Client: The target is a lipoprotein from Sphingobacteriaceae, or possibly one domain of it: MLTGTLWSCNNPRHAENKDVSDTSEAKNHQHGQASEKLVLNNGVKWRVDLSTNSNVRNLQEILKKSNNGSGQSLPAYKKTQEDLQHGIDKMIIECKMKGPDHEALHKWLEPLIAQVAELKQASTVPDAASALKAIDAQADLYNQYFEL

The starting minibinder is: GLLRRFLRFIRENGLSAEEVIELLKRNGRFLDSKELLFYWRFKSYVRSEEDGEIISPDEEDDYFDKKIFSRNPEAERRFLERLARKILRRARAR

In silico complex, binder last:
């Protein structure tokens, strides 16, 4: 909820350089974009396509294997981060979803992207472990909100 | 904003939106999360137009301004310049 009200289109910001076509006119309509929070589709899960579901399952498998490994080291976290980043890149390249289901996927995946970036920047085992815990929780949320 | 300026850039250089989607993803990797998110939202915008659905460019520009670039127009401009150089370099290499 914190950011839903900040998606107002009445920010009068002009492009810096030399052109008129960067000028945006604010519109009063805020339909469909007032909420930044992931919620169910009137009590029902959002639908994903086969490609998206397969790619999310792959991310969940990467996390499952990471969590089942004995010991947690920076090299292991780095490999997990690389595998997660590759899977996210692939998911986005292959994504063909549209409409409200796709908007819901954005609300789920964008925090995950930020969390994987945090894991990439972690320079200590505690920071990496903390980032991975957040990633794991976010990945598990998929099951509550999405289905094939 | 960012999307509107990007759309003007590709038009001025004779590139189609589909060509640009391919040029952005050529090696299957993105420099950072900002480039990844821009790719995803640009692709979504292009495909919504193909289906006659309208994603507002103003809403997308507001998202990037507020969420991605934290109302820092200089960072946004430099991001656009980096993308533009990348696209032109890849277009010439074809």
């Amino acid at each position: 909820m914190l950011t839903g009200t900040l998606w107002s289109c009445n920010n009068p910001r002009h492009a810096e350089n030399k052109d008129v076509s960067d000028t945006s006119e604010a519109k009063n309509h805020q339909h469909g974009q007032a909420s930044e929070k992931l919620v169910l589709n009137n009590g029902v899960k959002w639908r994903v396509d086969l490609s998206t579901n397969s790619n999310v399952r792959n991310l969940q498998e990467i996390l499952k294997k990471s969590n089942n490994g004995s010991g947690q080291s920076l090299p292991a976290y780095k490999k997990t981060q690389e595998d997660l980043q590759h899977g996210i890149d692939k998911m986005i390249i292959e994504c063909k979803m549209k409409g409200p289901d796709h908007e819901a996927l954005h609300k789920w995946l964008e925090p995950l992207i930020a969390q994987v970036a945090e894991l990439k920047q972690a320079s200590t085992v505690p920071d990496a472990a903390s980032a991975l815990k957040a990633i794991d929780a976010q990945a598990d949320l998929y099951n509550q909100y999405f289905e094939l | 904003g960012l999307l509107r300026r990007f759309l003007r850039f590709i038009r001025e250089n004779g590139l189609s939106a589909e060509e640009v989607i391919e040029l952005l993803k050529r090696n299957g990797r993105f420099l950072d999360s900002k480039e990844l998110l821009f790719y995803w939202r640009f692709k979504s915008y292009v495909r919504s137009e193909e289906d006659g659905e309208i994603i507002s460019p103003d809403e997308e520009d507001d998202y990037f301004d507020k969420k991605i670039f934290s109302r820092n127009p200089e960072a946004e401009r430099r991001f656009l310049e980096r993308l533009a150089r990348k696209i032109l370099r890849r277009a010439r290499a074809r």

Consultant: All structures and binding effects discussed here are predicted by computation, not measured.

Client: The first trial puts isoleucine in place of the binder's Gly28 and methionine in place of Trp40. What happens?

Consultant: The result is a better predicted binder, and both swaps carry forward. Ile28, on helix 2, packs against the target's Asp89 and Ile93, which glycine only grazed. Met40, on helix 3, keeps tryptophan's contacts with target Ile92, His106 and Leu109 but gives up Leu105 and the His102 hydrogen bond. The binder shifts, and neither swap can take sole credit.

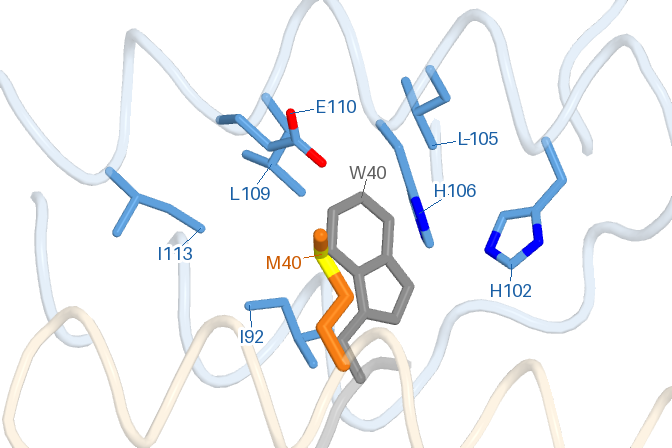
Methionine (orange) in place of Trp40 (gray), with target residues in blue, including Ile92, His102, His106 and Leu109. Each close-up shows one of several predicted models, with close polar atoms joined by dashes; the discussion ignores those that don't recur across predictions.

Client: And arginine in place of the binder's Leu36?

Consultant: That is predicted to be helpful, and it joins the best design so far. Like leucine, this helix 3 arginine packs on the target's Ile92, but it also reaches Gln85 and forms a salt bridge with Asp89. A long, positively charged side chain seems suited to this partly greasy, partly acidic patch.

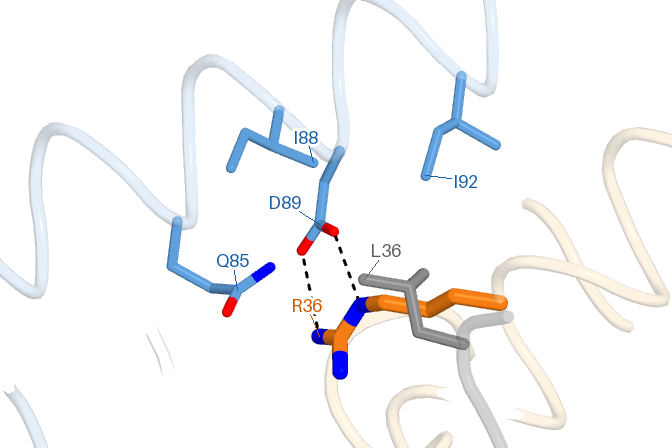
Arginine in place of Leu36, with target Gln85, Asp89 and Ile92.

Client: What about aspartate in place of the binder's Ser44, with valine in place of Lys67?

Consultant: This is a poorer predicted binder, so both are dropped. Asp44 keeps serine's hydrogen bond to the target's His102 but loses the one to Met97's backbone. Uncharged Val67, on helix 4, loses lysine's salt bridge to target Glu110. Either could contribute.

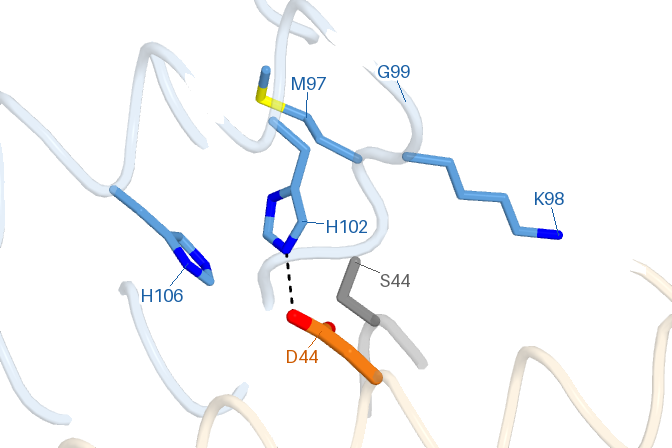
Aspartate in place of Ser44, with target Met97, Lys98 and His102.

Client: Asparagine in place of the binder's Asp51, and valine in place of Arg71?

Consultant: The pair is predicted to be harmful and is set aside. Neutral Asn51 loses aspartate's salt bridge to the target's Lys98. Binder position 71, in a loop, has no lasting target contact either way, so the lost charge pair is the likelier cause.

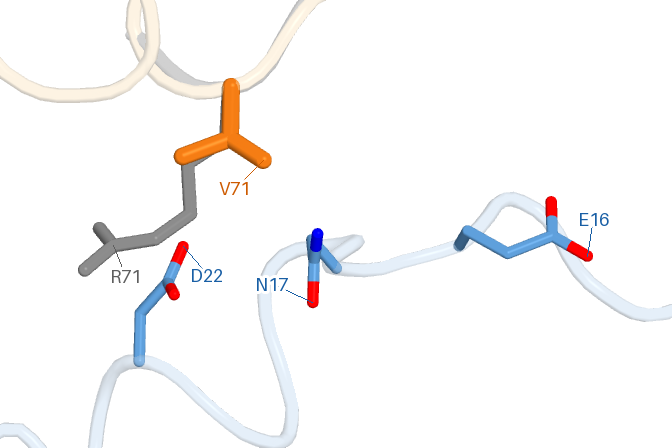
Valine in place of Arg71, with the old binder overlaid on the new pose and target Glu16, Asn17 and Asp22.

Client: Methionine in place of the binder's Arg29, plus alanine in place of Ser33?

Consultant: They make a poorer predicted binder and are not kept. Arg29 only brushed the target's Asp89, and methionine holds no contact. Ser33 grazed target Ile113 and Ala117, while alanine grazes only Ile113. The binder shifts, but such faint contacts explain little.

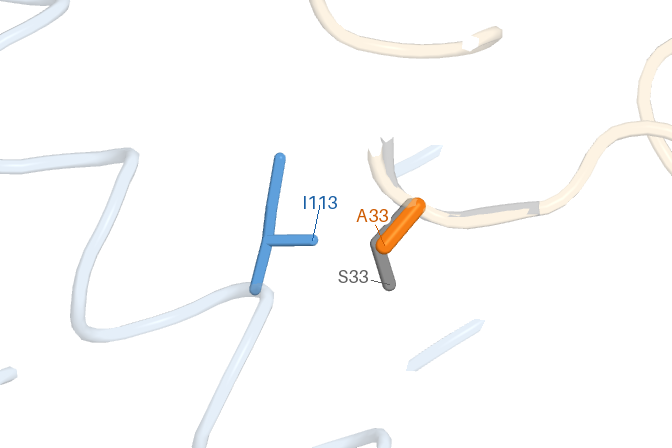
Alanine in place of Ser33, with the old binder overlaid on the new pose and target Ile113.

Client: How does isoleucine in place of the binder's Leu37 fare?

Consultant: It is predicted to be very harmful, so leucine stays. Leu37 packs against the target's Glu110 and Ile113, whereas the variant has no reliable binding pose. Isoleucine branches nearer the backbone, but there are no dependable contacts to show whether that matters.

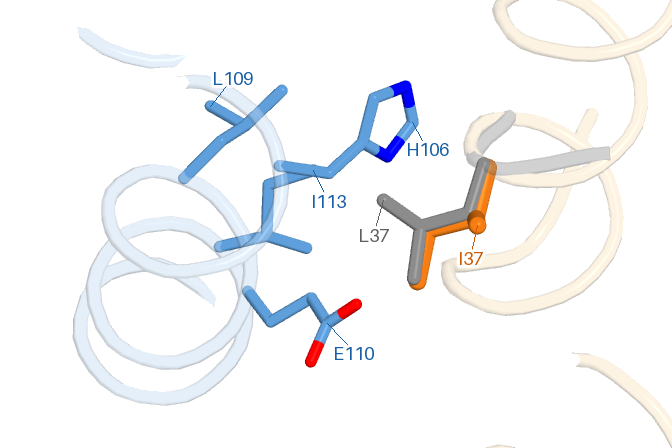
Isoleucine in place of Leu37, overlaid on the earlier pose, with target Leu109, Glu110 and Ile113.

Client: Suppose isoleucine in place of Leu37 comes with valine in place of Lys67?

Consultant: Together they are predicted to be harmless, though no gain, so neither is adopted. In a shifted pose, Ile37 packs on the target's Glu110 and Ile113 as leucine did, and the binder's Met40 gains both contacts. Val67 trades target Glu36 and the Glu110 salt bridge for Ser35. Isoleucine can apparently fit, so its effect may depend on context.

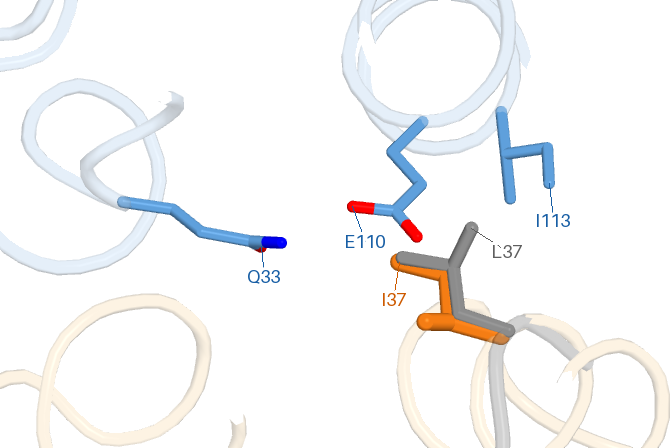
Isoleucine in place of Leu37, with the old binder overlaid on the new pose and target Gln33, Glu110 and Ile113.

Client: Isoleucine in place of the binder's Met40, and alanine in place of Ser44?

Consultant: A poorer predicted binder results, and both are discarded. Flexible methionine reached the target's Ile92, Cys95, His102, His106 and Leu109; shorter isoleucine keeps only Ile92 and His106. Alanine has no hydroxyl, so serine's hydrogen bonds to target Met97 and His102 vanish. The trial cannot separate these losses.

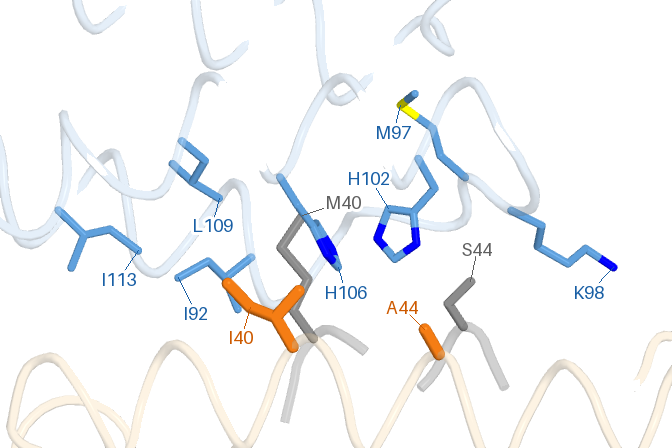
Isoleucine in place of Met40 and alanine in place of Ser44, with target Ile92, Met97, His102, His106 and Leu109.

Client: What does tyrosine in place of the binder's Arg36 do?

Consultant: It gives a much poorer predicted binder, and arginine remains. No trustworthy pose emerges. Tyrosine cannot reproduce the salt bridge to the target's Asp89, but leucine lacked that too and still docked, so the bulky, rigid ring may also fit badly.

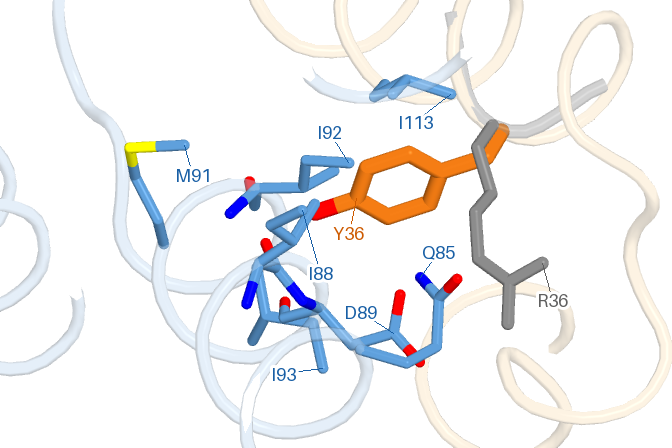
Tyrosine in place of Arg36, overlaid on the earlier pose, with target Gln85, Asp89 and Ile92.

Client: Methionine in place of the binder's Lys25, with threonine in place of Ser44?

Consultant: The combination is predicted to be harmful and goes no further. Met25 packs on the target's Ile93 just as lysine did. Thr44 packs against target Lys98 and His102 but, despite its hydroxyl, loses serine's hydrogen bonds. That makes threonine the likelier cause, though it is not isolated.

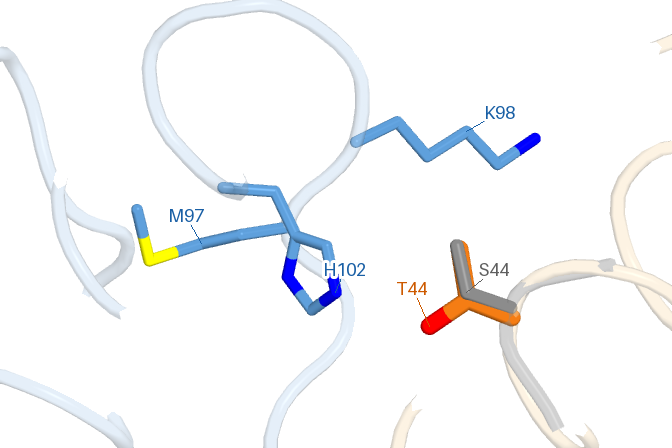
Threonine in place of Ser44, with the old binder overlaid on the new pose and target Met97, Lys98 and His102.

Client: Leucine in place of the binder's Tyr39?

Consultant: This variant is a poorer predicted binder, so tyrosine stays. Its ring, on helix 3, spans the target's Ile92 and Ile93, while leucine reaches only Ile92. This hydrophobic patch probably rewards broader coverage.

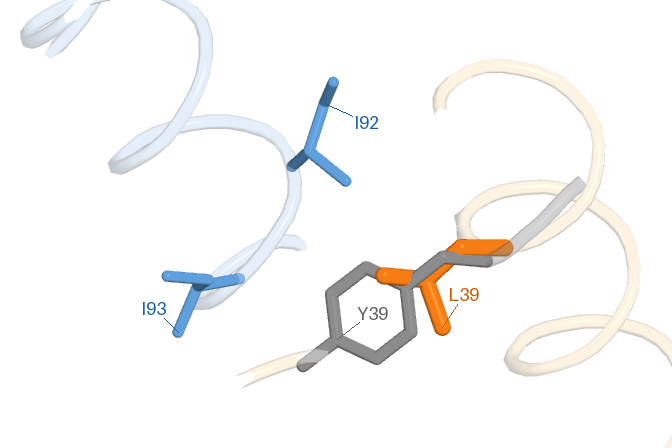
Leucine in place of Tyr39, with target Ile92 and Ile93.

Client: How about asparagine in place of the binder's Arg41?

Consultant: The swap is predicted to be harmful and is not retained. Asparagine still packs on the target's His106 and adds a hydrogen bond there, but loses arginine's salt bridge to Glu103. As the pose shifts, the binder's Ser44 also loses its bond to target His102. The new bond seems insufficient compensation.

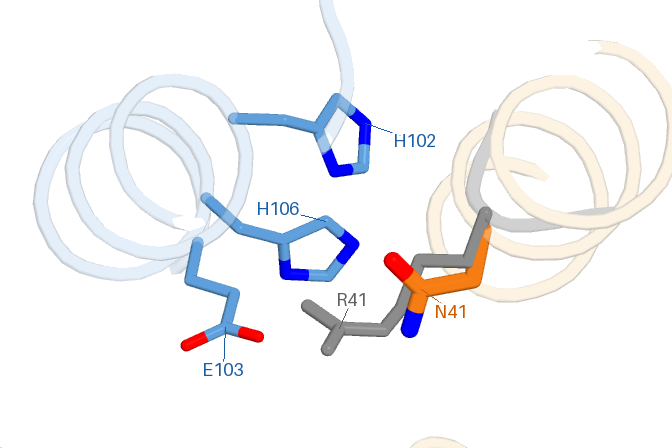
Asparagine in place of Arg41, with target His102, Glu103 and His106.

Client: And proline in place of the binder's Ser48?

Consultant: That makes a poorer predicted binder, and serine is kept. Ser48 only skimmed the target's Lys98, and proline has no steady contact. Proline may distort helix 3: the pose shifts and, although new hydrogen bonds form elsewhere, the binder's Asp51 loses its salt bridge to Lys98.

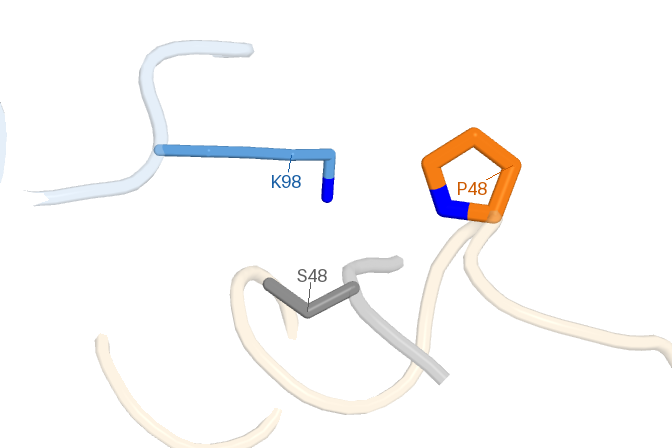
Proline in place of Ser48, with the old binder overlaid on the new pose and target Lys98.

Client: What if glycine goes back in place of the binder's Ile28?

Consultant: The reversal is predicted to be very harmful, so isoleucine stays. Ile28 packs on the target's Asp89, Ile92 and Ile93; without that side chain, no convincing pose appears. The starting design docked with glycine, so this packing seems to matter especially alongside the binder's Arg36 and Met40.

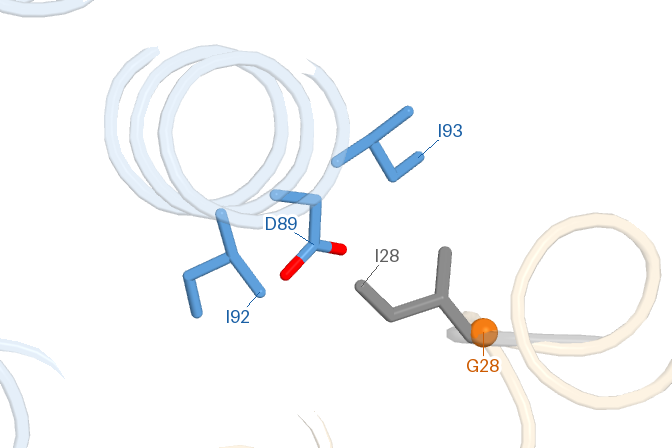
Glycine in place of Ile28, overlaid on the earlier pose, with target Asp89, Ile92 and Ile93.

Client: Tyrosine in place of the binder's Ser44?

Consultant: It is a poorer predicted binder and is dropped. Tyrosine packs on the target's Lys98 and His102 and hydrogen-bonds to Gly99's backbone, but loses serine's bonds to Met97 and His102 as the binder shifts. Small, polar serine appears to fit better beside this target loop.

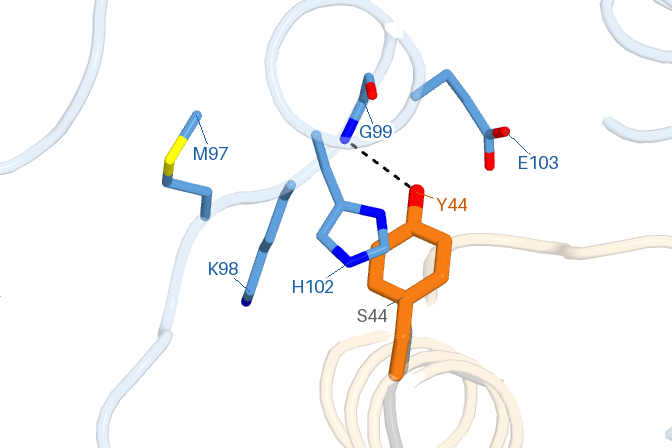
Tyrosine in place of Ser44, with target Met97, Lys98, Gly99 and His102.

Client: Arginine in place of the binder's Lys67?

Consultant: That is predicted to be harmless, and the best design so far stands. Both long, positive side chains pack on the target's Glu36 and form a salt bridge with Glu110, so they look interchangeable.

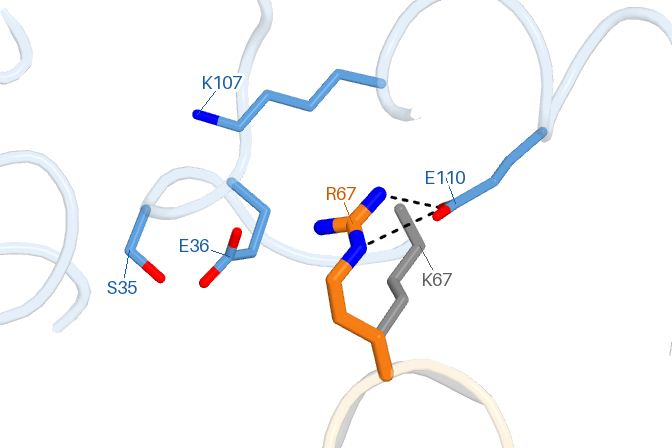
Arginine in place of Lys67, with target Glu36 and Glu110.

Client: Which design comes out best overall?

Consultant: The one carrying Ile28, Arg36 and Met40, a far better predicted binder than the start, with a confidently modelled interface: GLLRRFLRFIRENGLSAEEVIELLKRNIRFLDSKERLFYMRFKSYVRSEEDGEIISPDEEDDYFDKKIFSRNPEAERRFLERLARKILRRARAR

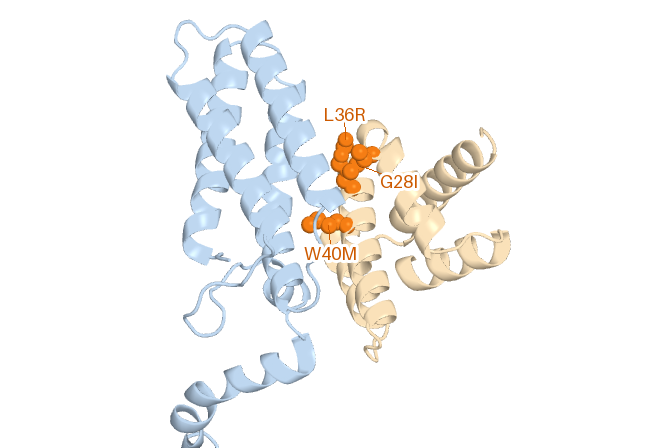
The final complex, with the target pale blue, the binder pale orange and side chains that differ from the start as orange spheres.

Client: So what does this target want from a binder?

Consultant: The predictions favor hydrophobic cover over the target's Ile92 and Ile93, supplied by the binder's Ile28 and broad Tyr39 ring. Flexible Met40 reaches across to the target's His106 and Leu109, while the binder's Leu37 covers target Ile113.

Around that core, they favor complementary charges: binder Arg36 against target Asp89, binder Arg41 against target Glu103, and probably binder Asp51 against target Lys98. Binder position 67 accepts lysine or arginine. Small, polar Ser44 suits the target's His102 and Met97 backbone. The binder's Lys43 also bonds to target backbone, though no trial tests it.

On the binder, the predictions argue against glycine at 28, tyrosine at 36 or 44, leucine at 39, asparagine at 41, proline at 48, and isoleucine at 37 as a lone swap.